User: The target is a phosphotyrosine protein phosphatase I domain-containing protein from Clostridia.

Target sequence: MKRILFVCTGNTCRSSMAEALLRHLLDKEGLAGKFAISSAGTSAYPGMPASHNAVQALCDAGIDLSRHYSSCVDNASIDSADLILTMTASHKLHLLQLRPDAAFKTYTLTEYCEAAGKADIYDPFGGDLDIYINCRDEISKYIELLVKKLKEEGED

Starting minibinder: NSLSSEERKALLEDRLRDLMDYMGGTEREIEEEERRGSEYAEKYKEYLKALKKKYAEVEAELKAQ

Predicted structure:
């Protein structure tokens, strides 16, 4: 069982969508039993639902995000994760300031999925639905690459 | 090895920018949730208070550098 933790600021938009998209695709690929997917925020208010527009954007893709509630990043979540994927470079650096010993398992999502991963996942928070849909689609692109990478590691 | 003083300062400044952006986004979410008649508007108001508190804490940490 490989444990993957997505991290953003509030855990109501980007990281919650990434969690749901990855879980959905892993289930579709018959891999759900091999991975435990979670998400958290560096400045989350625990127990917040996913943003209305995030729920709507994933609903448009056939994925139910309405049961998501936010969590804070803490030592237990960092320790239990085998791989930590942050939505931005700033999130990565913030996490490593708190826990330098986690550097070996911590990457930005785009960095992990691409050799030159320079792009941050744009923050849709406070924007309209179209911005959330664009964010969903960008995350989905990297989730597809991530699943391909995870499948290759498992074939060894 | 640990971050230099200058690198640590830059990271704290990045955190302040992220928190400021999130405070602005939360204000917009409050407006939208109020338009929808949603009970979530009150939760977002509590989040805004928490973000302001966190902003002040990080700002104080930066000044102590």

Expert: All structures and binding effects here come from computation rather than experiment.

User: What does p.Ala50Leu do in the binder's second helix?

Expert: Ala50 only grazes the target's Tyr45. With leucine, the modelled interaction gets stronger, and this mutant becomes the parent sequence. Leu50 lightly touches target residues Ser43, Ala44 and Tyr45, while binder Lys54 meets Ser43. The larger side chain probably covers this loop better.

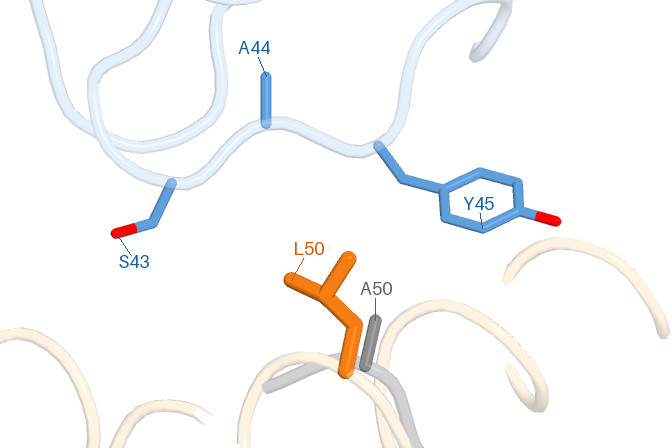
The p.Ala50Leu mutation beside target Ser43, Ala44 and Tyr45, with the old side chain gray, the new one orange and target residues blue. The close-ups each come from a single predicted structure, whose polar contacts are dashed; the text goes by what most predictions agree on, which may be fewer bonds.

User: And p.Arg36Lys, in the first helix?

Expert: Arg36 rests against the target's His52. Lysine is predicted to impair binding, so arginine stays. Lys36 keeps the charge but hardly reaches His52, suggesting that arginine's length and flat tip matter.

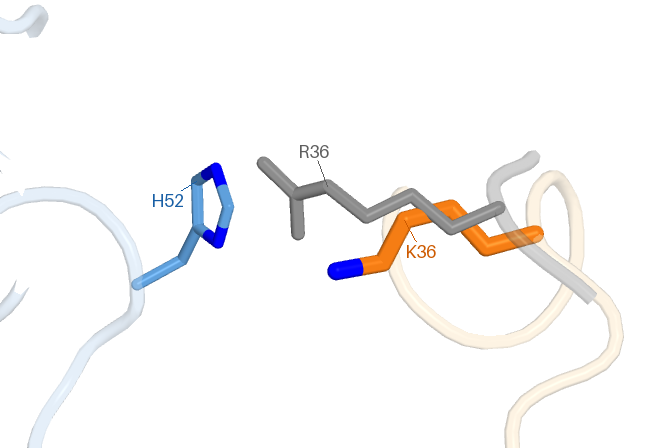
The p.Arg36Lys mutation with target His52.

User: What about p.Leu11Tyr?

Expert: Leu11 lies against Leu93 and Gln97 on a target helix. Tyrosine is predicted to improve binding and joins the parent sequence. It keeps both contacts and adds packing and a hydrogen bond with target His94. Binder Arg8 and Arg15 also gain hydrogen bonds. A ring with a polar tip seems to suit this partly polar surface.

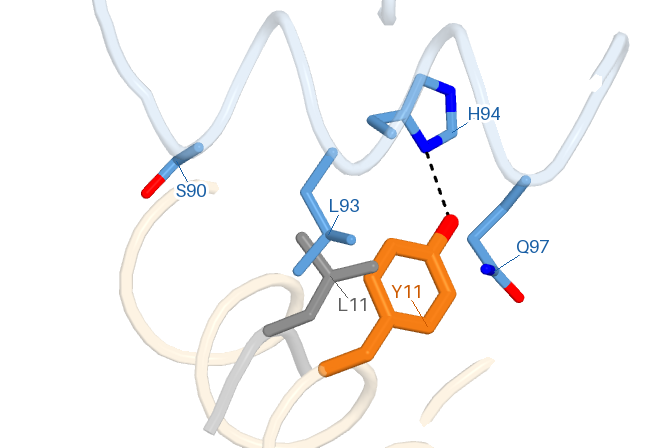
The p.Leu11Tyr mutation with target Ser90, Leu93, His94 and Gln97.

User: How does p.Tyr22Phe + p.Leu50Gln fare?

Expert: Tyr22 touches the target's Thr9 and Phe125, and Leu50 its Tyr45. Predicted binding is about the same, so neither mutation is kept. Both replacements preserve those contacts, and Phe22 adds target Gly10, hinting that the tyrosine hydroxyl is dispensable.

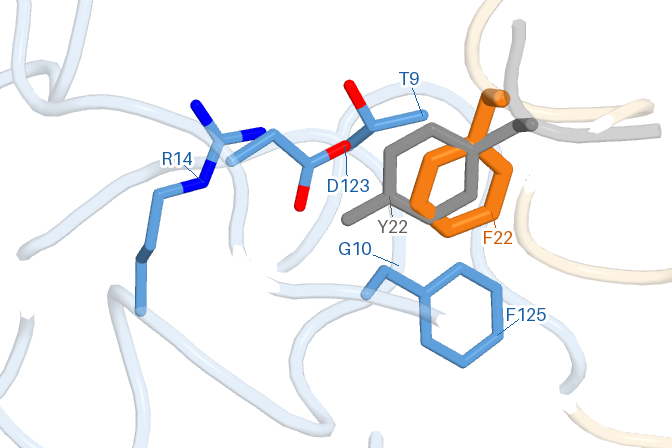
The p.Tyr22Phe mutation with target Thr9, Gly10, Arg14, Asp123 and Phe125.

User: What happens with p.Tyr44Gln?

Expert: Tyr44, in the second helix, contacts the target's Met48 and Phe125. The modelled interaction gets much weaker, and tyrosine stays. Gln44 touches only Met48, and binder Glu29 loses its hydrogen bond to the target's Gly126 backbone. The ring is probably needed to bridge these hydrophobic side chains.

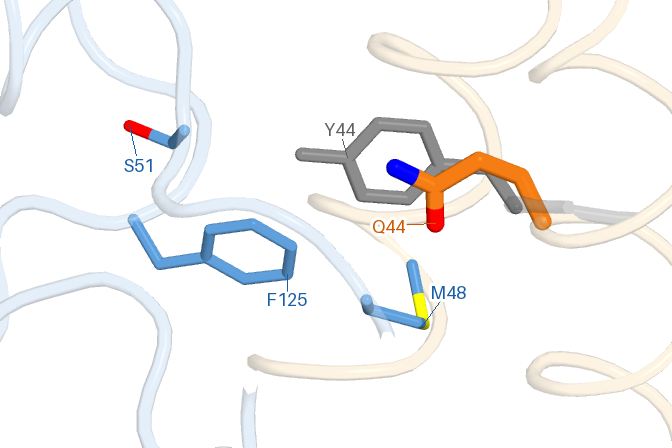
The p.Tyr44Gln mutation with target Met48, Ser51 and Phe125.

User: And p.Asn1Asp + p.Glu29Asp?

Expert: Asn1, at the binder's tip, brushes the target's Pro100. Glu29 lies against target Phe125 and Gly126, hydrogen-bonding to the Gly126 backbone and to Tyr132. The pair is predicted to impair binding and is dropped. Asp1 has no lasting contact, while Asp29 only skims Phe125. Aspartate may be too short for those bonds, though the mutations are not separated.

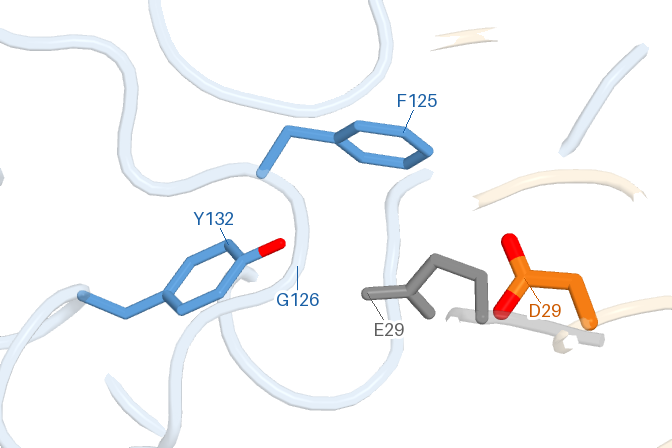
The p.Glu29Asp mutation with target Phe125, Gly126 and Tyr132.

User: What about p.Tyr22Glu + p.Glu32Gln, both in the first helix?

Expert: Tyr22 sits against the target's Thr9 and Phe125, while Glu32 has no consistent partner. The modelled interaction gets stronger, and both enter the parent sequence. Glu22 retains the contacts, though near the target's like-charged Asp123. Gln32 hydrogen-bonds to the target backbone at Gly126 and Gly127. Its amide, able to donate hydrogen bonds, may explain the gain, but neither mutation is tested alone.

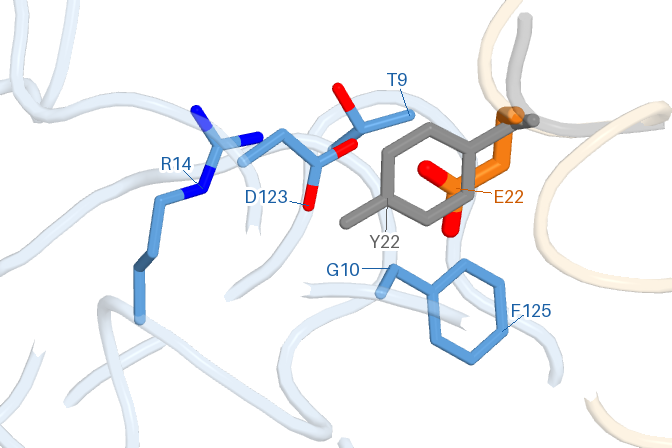
The p.Tyr22Glu mutation with target Thr9, Gly10, Arg14, Asp123 and Phe125.

User: What does p.Asp18Leu + p.Gly25Leu do?

Expert: Asp18 touches and hydrogen-bonds to the target's Thr9, and Gly25 grazes its Phe125 and Gly126. This mutant is predicted to impair binding severely and is discarded. Leu18 finds no stable partner. Leu25 meets Phe125, but binder Arg28 loses its hold on that loop, and binder Arg15 its bond to target Ser43. Bulk at either position may shift the helix.

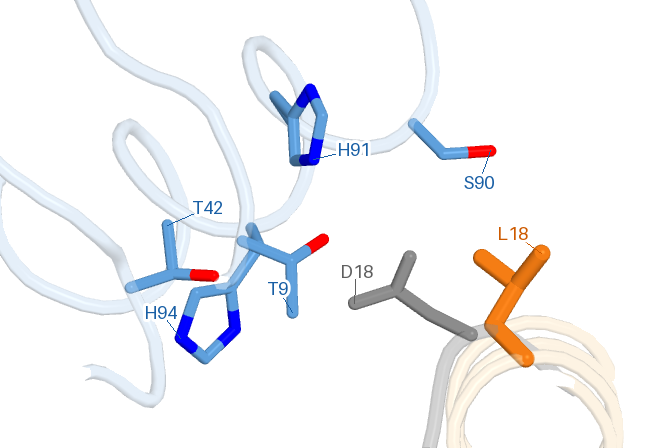
The p.Asp18Leu mutation with target Thr9, Thr42, Ser90, His91 and His94.

User: And p.Gly25His + p.Glu46Leu?

Expert: Gly25 just reaches the target's Phe125 loop, while Glu46 touches and hydrogen-bonds to its Tyr45. The modelled interaction gets weaker, so the parent sequence stands. His25 contacts Phe125 and bonds to target Asp123, but Leu46 keeps only the packing, and binder Arg15 and Tyr47 lose bonds to target Ser43. Crowding at position 25 would fit both mutants there, though each carries a second mutation.

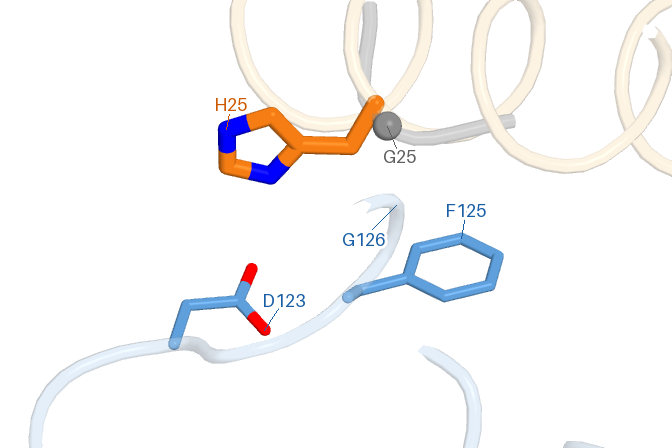
The p.Gly25His mutation with target Asp123, Phe125 and Gly126.

User: How about p.Asp18Thr + p.Leu50Phe?

Expert: Asp18 bonds to the target's Thr9, and Leu50 leans on its Tyr45. Together the mutations are predicted to improve binding, and both are carried forward. Thr18 lightly touches target Thr9 and Ser90, so the old bond is not essential. Phe50 spreads across target Ser43, Ala44 and Tyr45, and binder Arg17 gains a bond to Ser90. The ring's broader coverage plausibly helps, but its share is unknown.

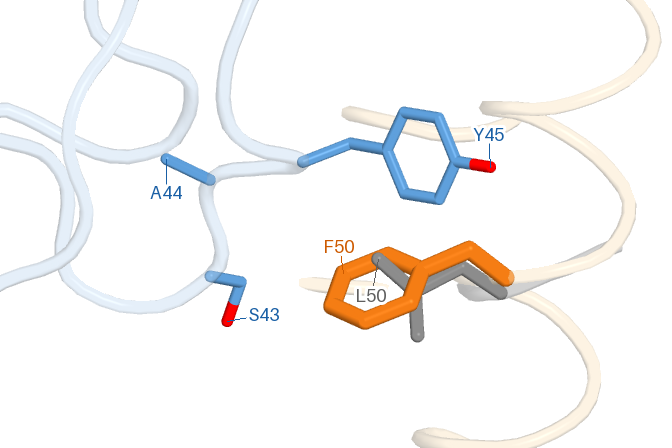
The p.Leu50Phe mutation with target Ser43, Ala44 and Tyr45.

User: What comes of p.Glu39Asp?

Expert: Glu39, in the second helix, makes no sustained target contact. Predicted binding hardly changes, and glutamate stays. Asp39 is also out of contact, and the bonds gained and lost elsewhere may cancel.

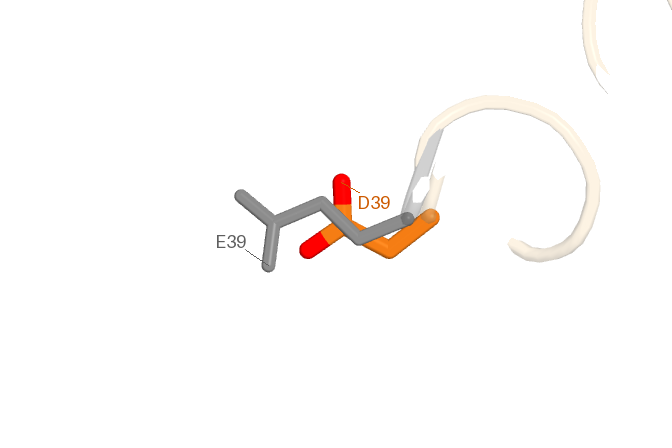
The p.Glu39Asp mutation, with no target residue close enough to draw.

User: And p.Arg17Lys?

Expert: Arg17 hydrogen-bonds to the target's Ser90. The modelled interaction holds level, and the mutation is not adopted. Lys17 loses that bond, which therefore seems to contribute little.

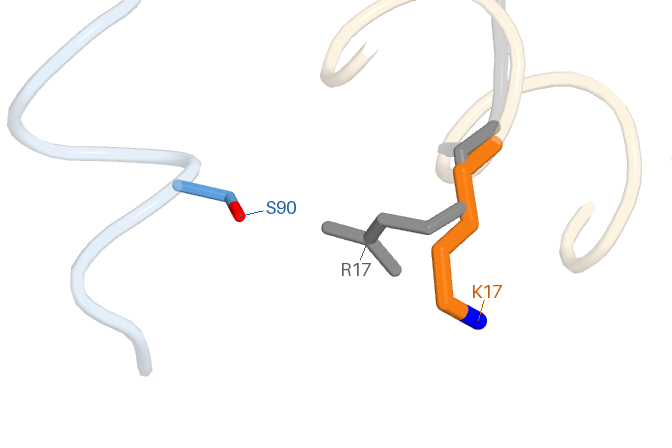
The p.Arg17Lys mutation with target Ser90.

User: What does p.Glu29Arg do?

Expert: Glu29 nestles against the target's Phe125 and Gly126, bonding to the Gly126 backbone and Tyr132. Arginine is predicted to impair binding sharply and is rejected. No reliable bound arrangement emerges, so new contacts cannot be described. Considering aspartate too, this site probably needs a hydrogen-bond acceptor with glutamate's reach.

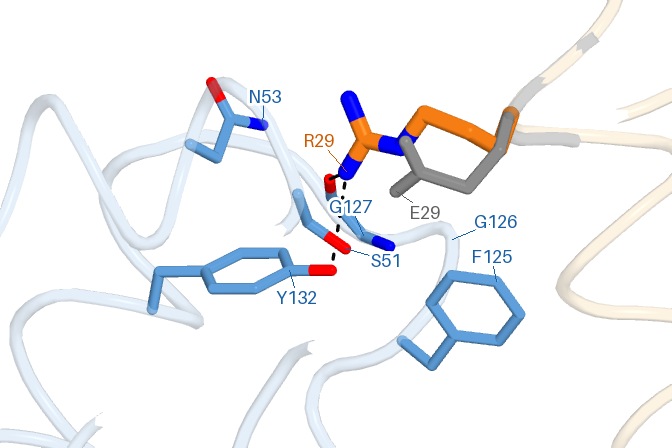
The p.Glu29Arg mutation with target Ser51, Asn53, Phe125, Gly126, Gly127 and Tyr132.

User: What about p.Glu46Lys?

Expert: Glu46 lies alongside the target's Tyr45. Predicted binding is essentially unchanged, leaving the parent sequence as it is. Lys46 only brushes Tyr45, so neither charge nor close packing appears important here.

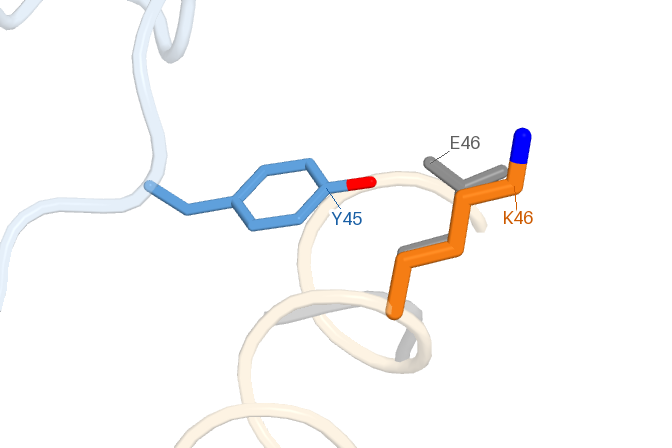
The p.Glu46Lys mutation with target Tyr45.

User: And p.Asp14Glu + p.Thr26Ile?

Expert: Binder Asp14 bonds to the target's Ser90 and touches its Leu93, while Thr26 contacts its Phe125. The modelled interaction gets weaker, and neither is kept. Glu14 holds Ser90 but leaves Leu93, and Ile26 still meets Phe125. Binder Arg17, Tyr47 and Phe50 lose contacts, so one or both larger side chains may disturb the fit.

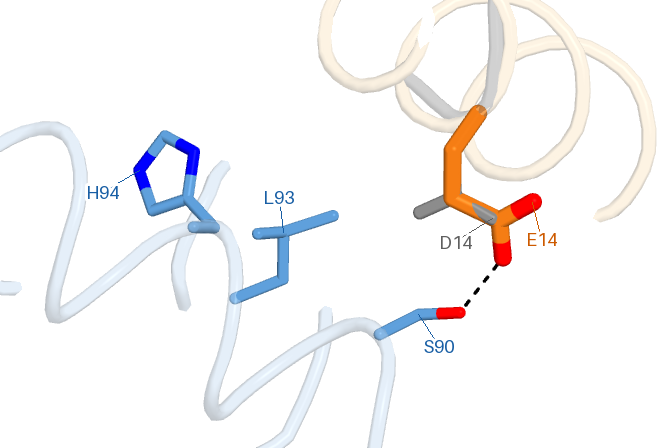
The p.Asp14Glu mutation with target Ser90, Leu93 and His94.

User: How does p.Arg28Lys + p.Tyr40Asp fare?

Expert: Arg28 touches the target's Gly126 and bonds to the backbone there and at Phe125. Tyr40 rests on target Pro49. Binding is predicted to stay much the same, and the parent sequence is retained. Lys28 touches Gly126 without those bonds, and Asp40 scarcely meets Pro49. The contacts do not explain why these losses cost so little.

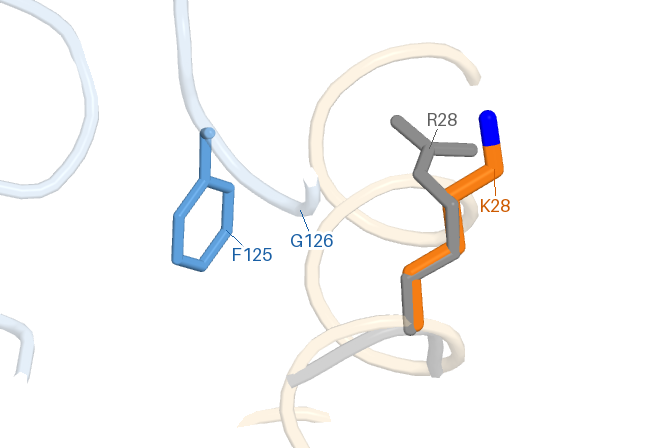
The p.Arg28Lys mutation with target Phe125 and Gly126.

User: Which design is best overall, and what does this target want?

Expert: The best carries p.Leu11Tyr + p.Asp18Thr + p.Tyr22Glu + p.Glu32Gln + p.Ala50Phe. Its modelled interaction is much stronger than the starting design's, with a confidently predicted interface.

Final sequence: NSLSSEERKAYLEDRLRTLMDEMGGTEREIEQEERRGSEYAEKYKEYLKFLKKKYAEVEAELKAQ

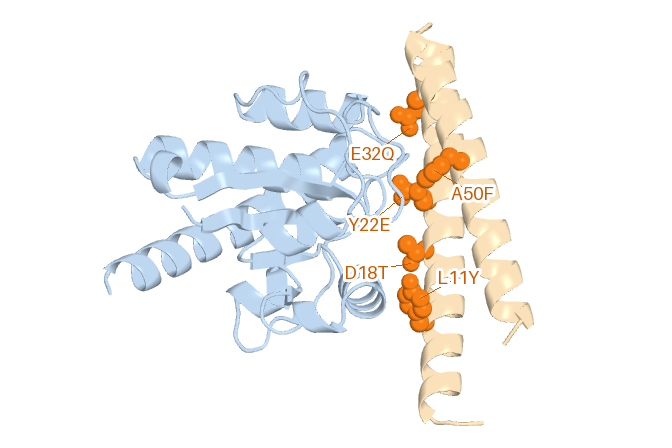
The final complex, with the target pale blue, the binder pale orange and side chains that differ from the start as orange spheres.

The predictions favor a binder that surrounds the target's Phe125 loop, with an aromatic ring at binder position 44 bridging Met48 and Phe125, and glutamate at 29 bonding to Gly126 and Tyr132. They also favor tyrosine at 11 against the target's Leu93, His94 and Gln97, arginine at 36 against its His52, and a large hydrophobic side chain at 50 over its Ser43 to Tyr45 loop. Gln32, Glu22 and Thr18 are supported only as members of pairs.

Binder positions 17, 39 and 46, and 28 and 40 together, appear more tolerant. The predictions argue most clearly against glutamine at 44 and arginine at 29, and also against lysine at 36. Less certainly, since the evidence comes from paired mutations, they discourage shortening Glu29, placing leucine at 18, or enlarging Gly25, Asp14 or Thr26.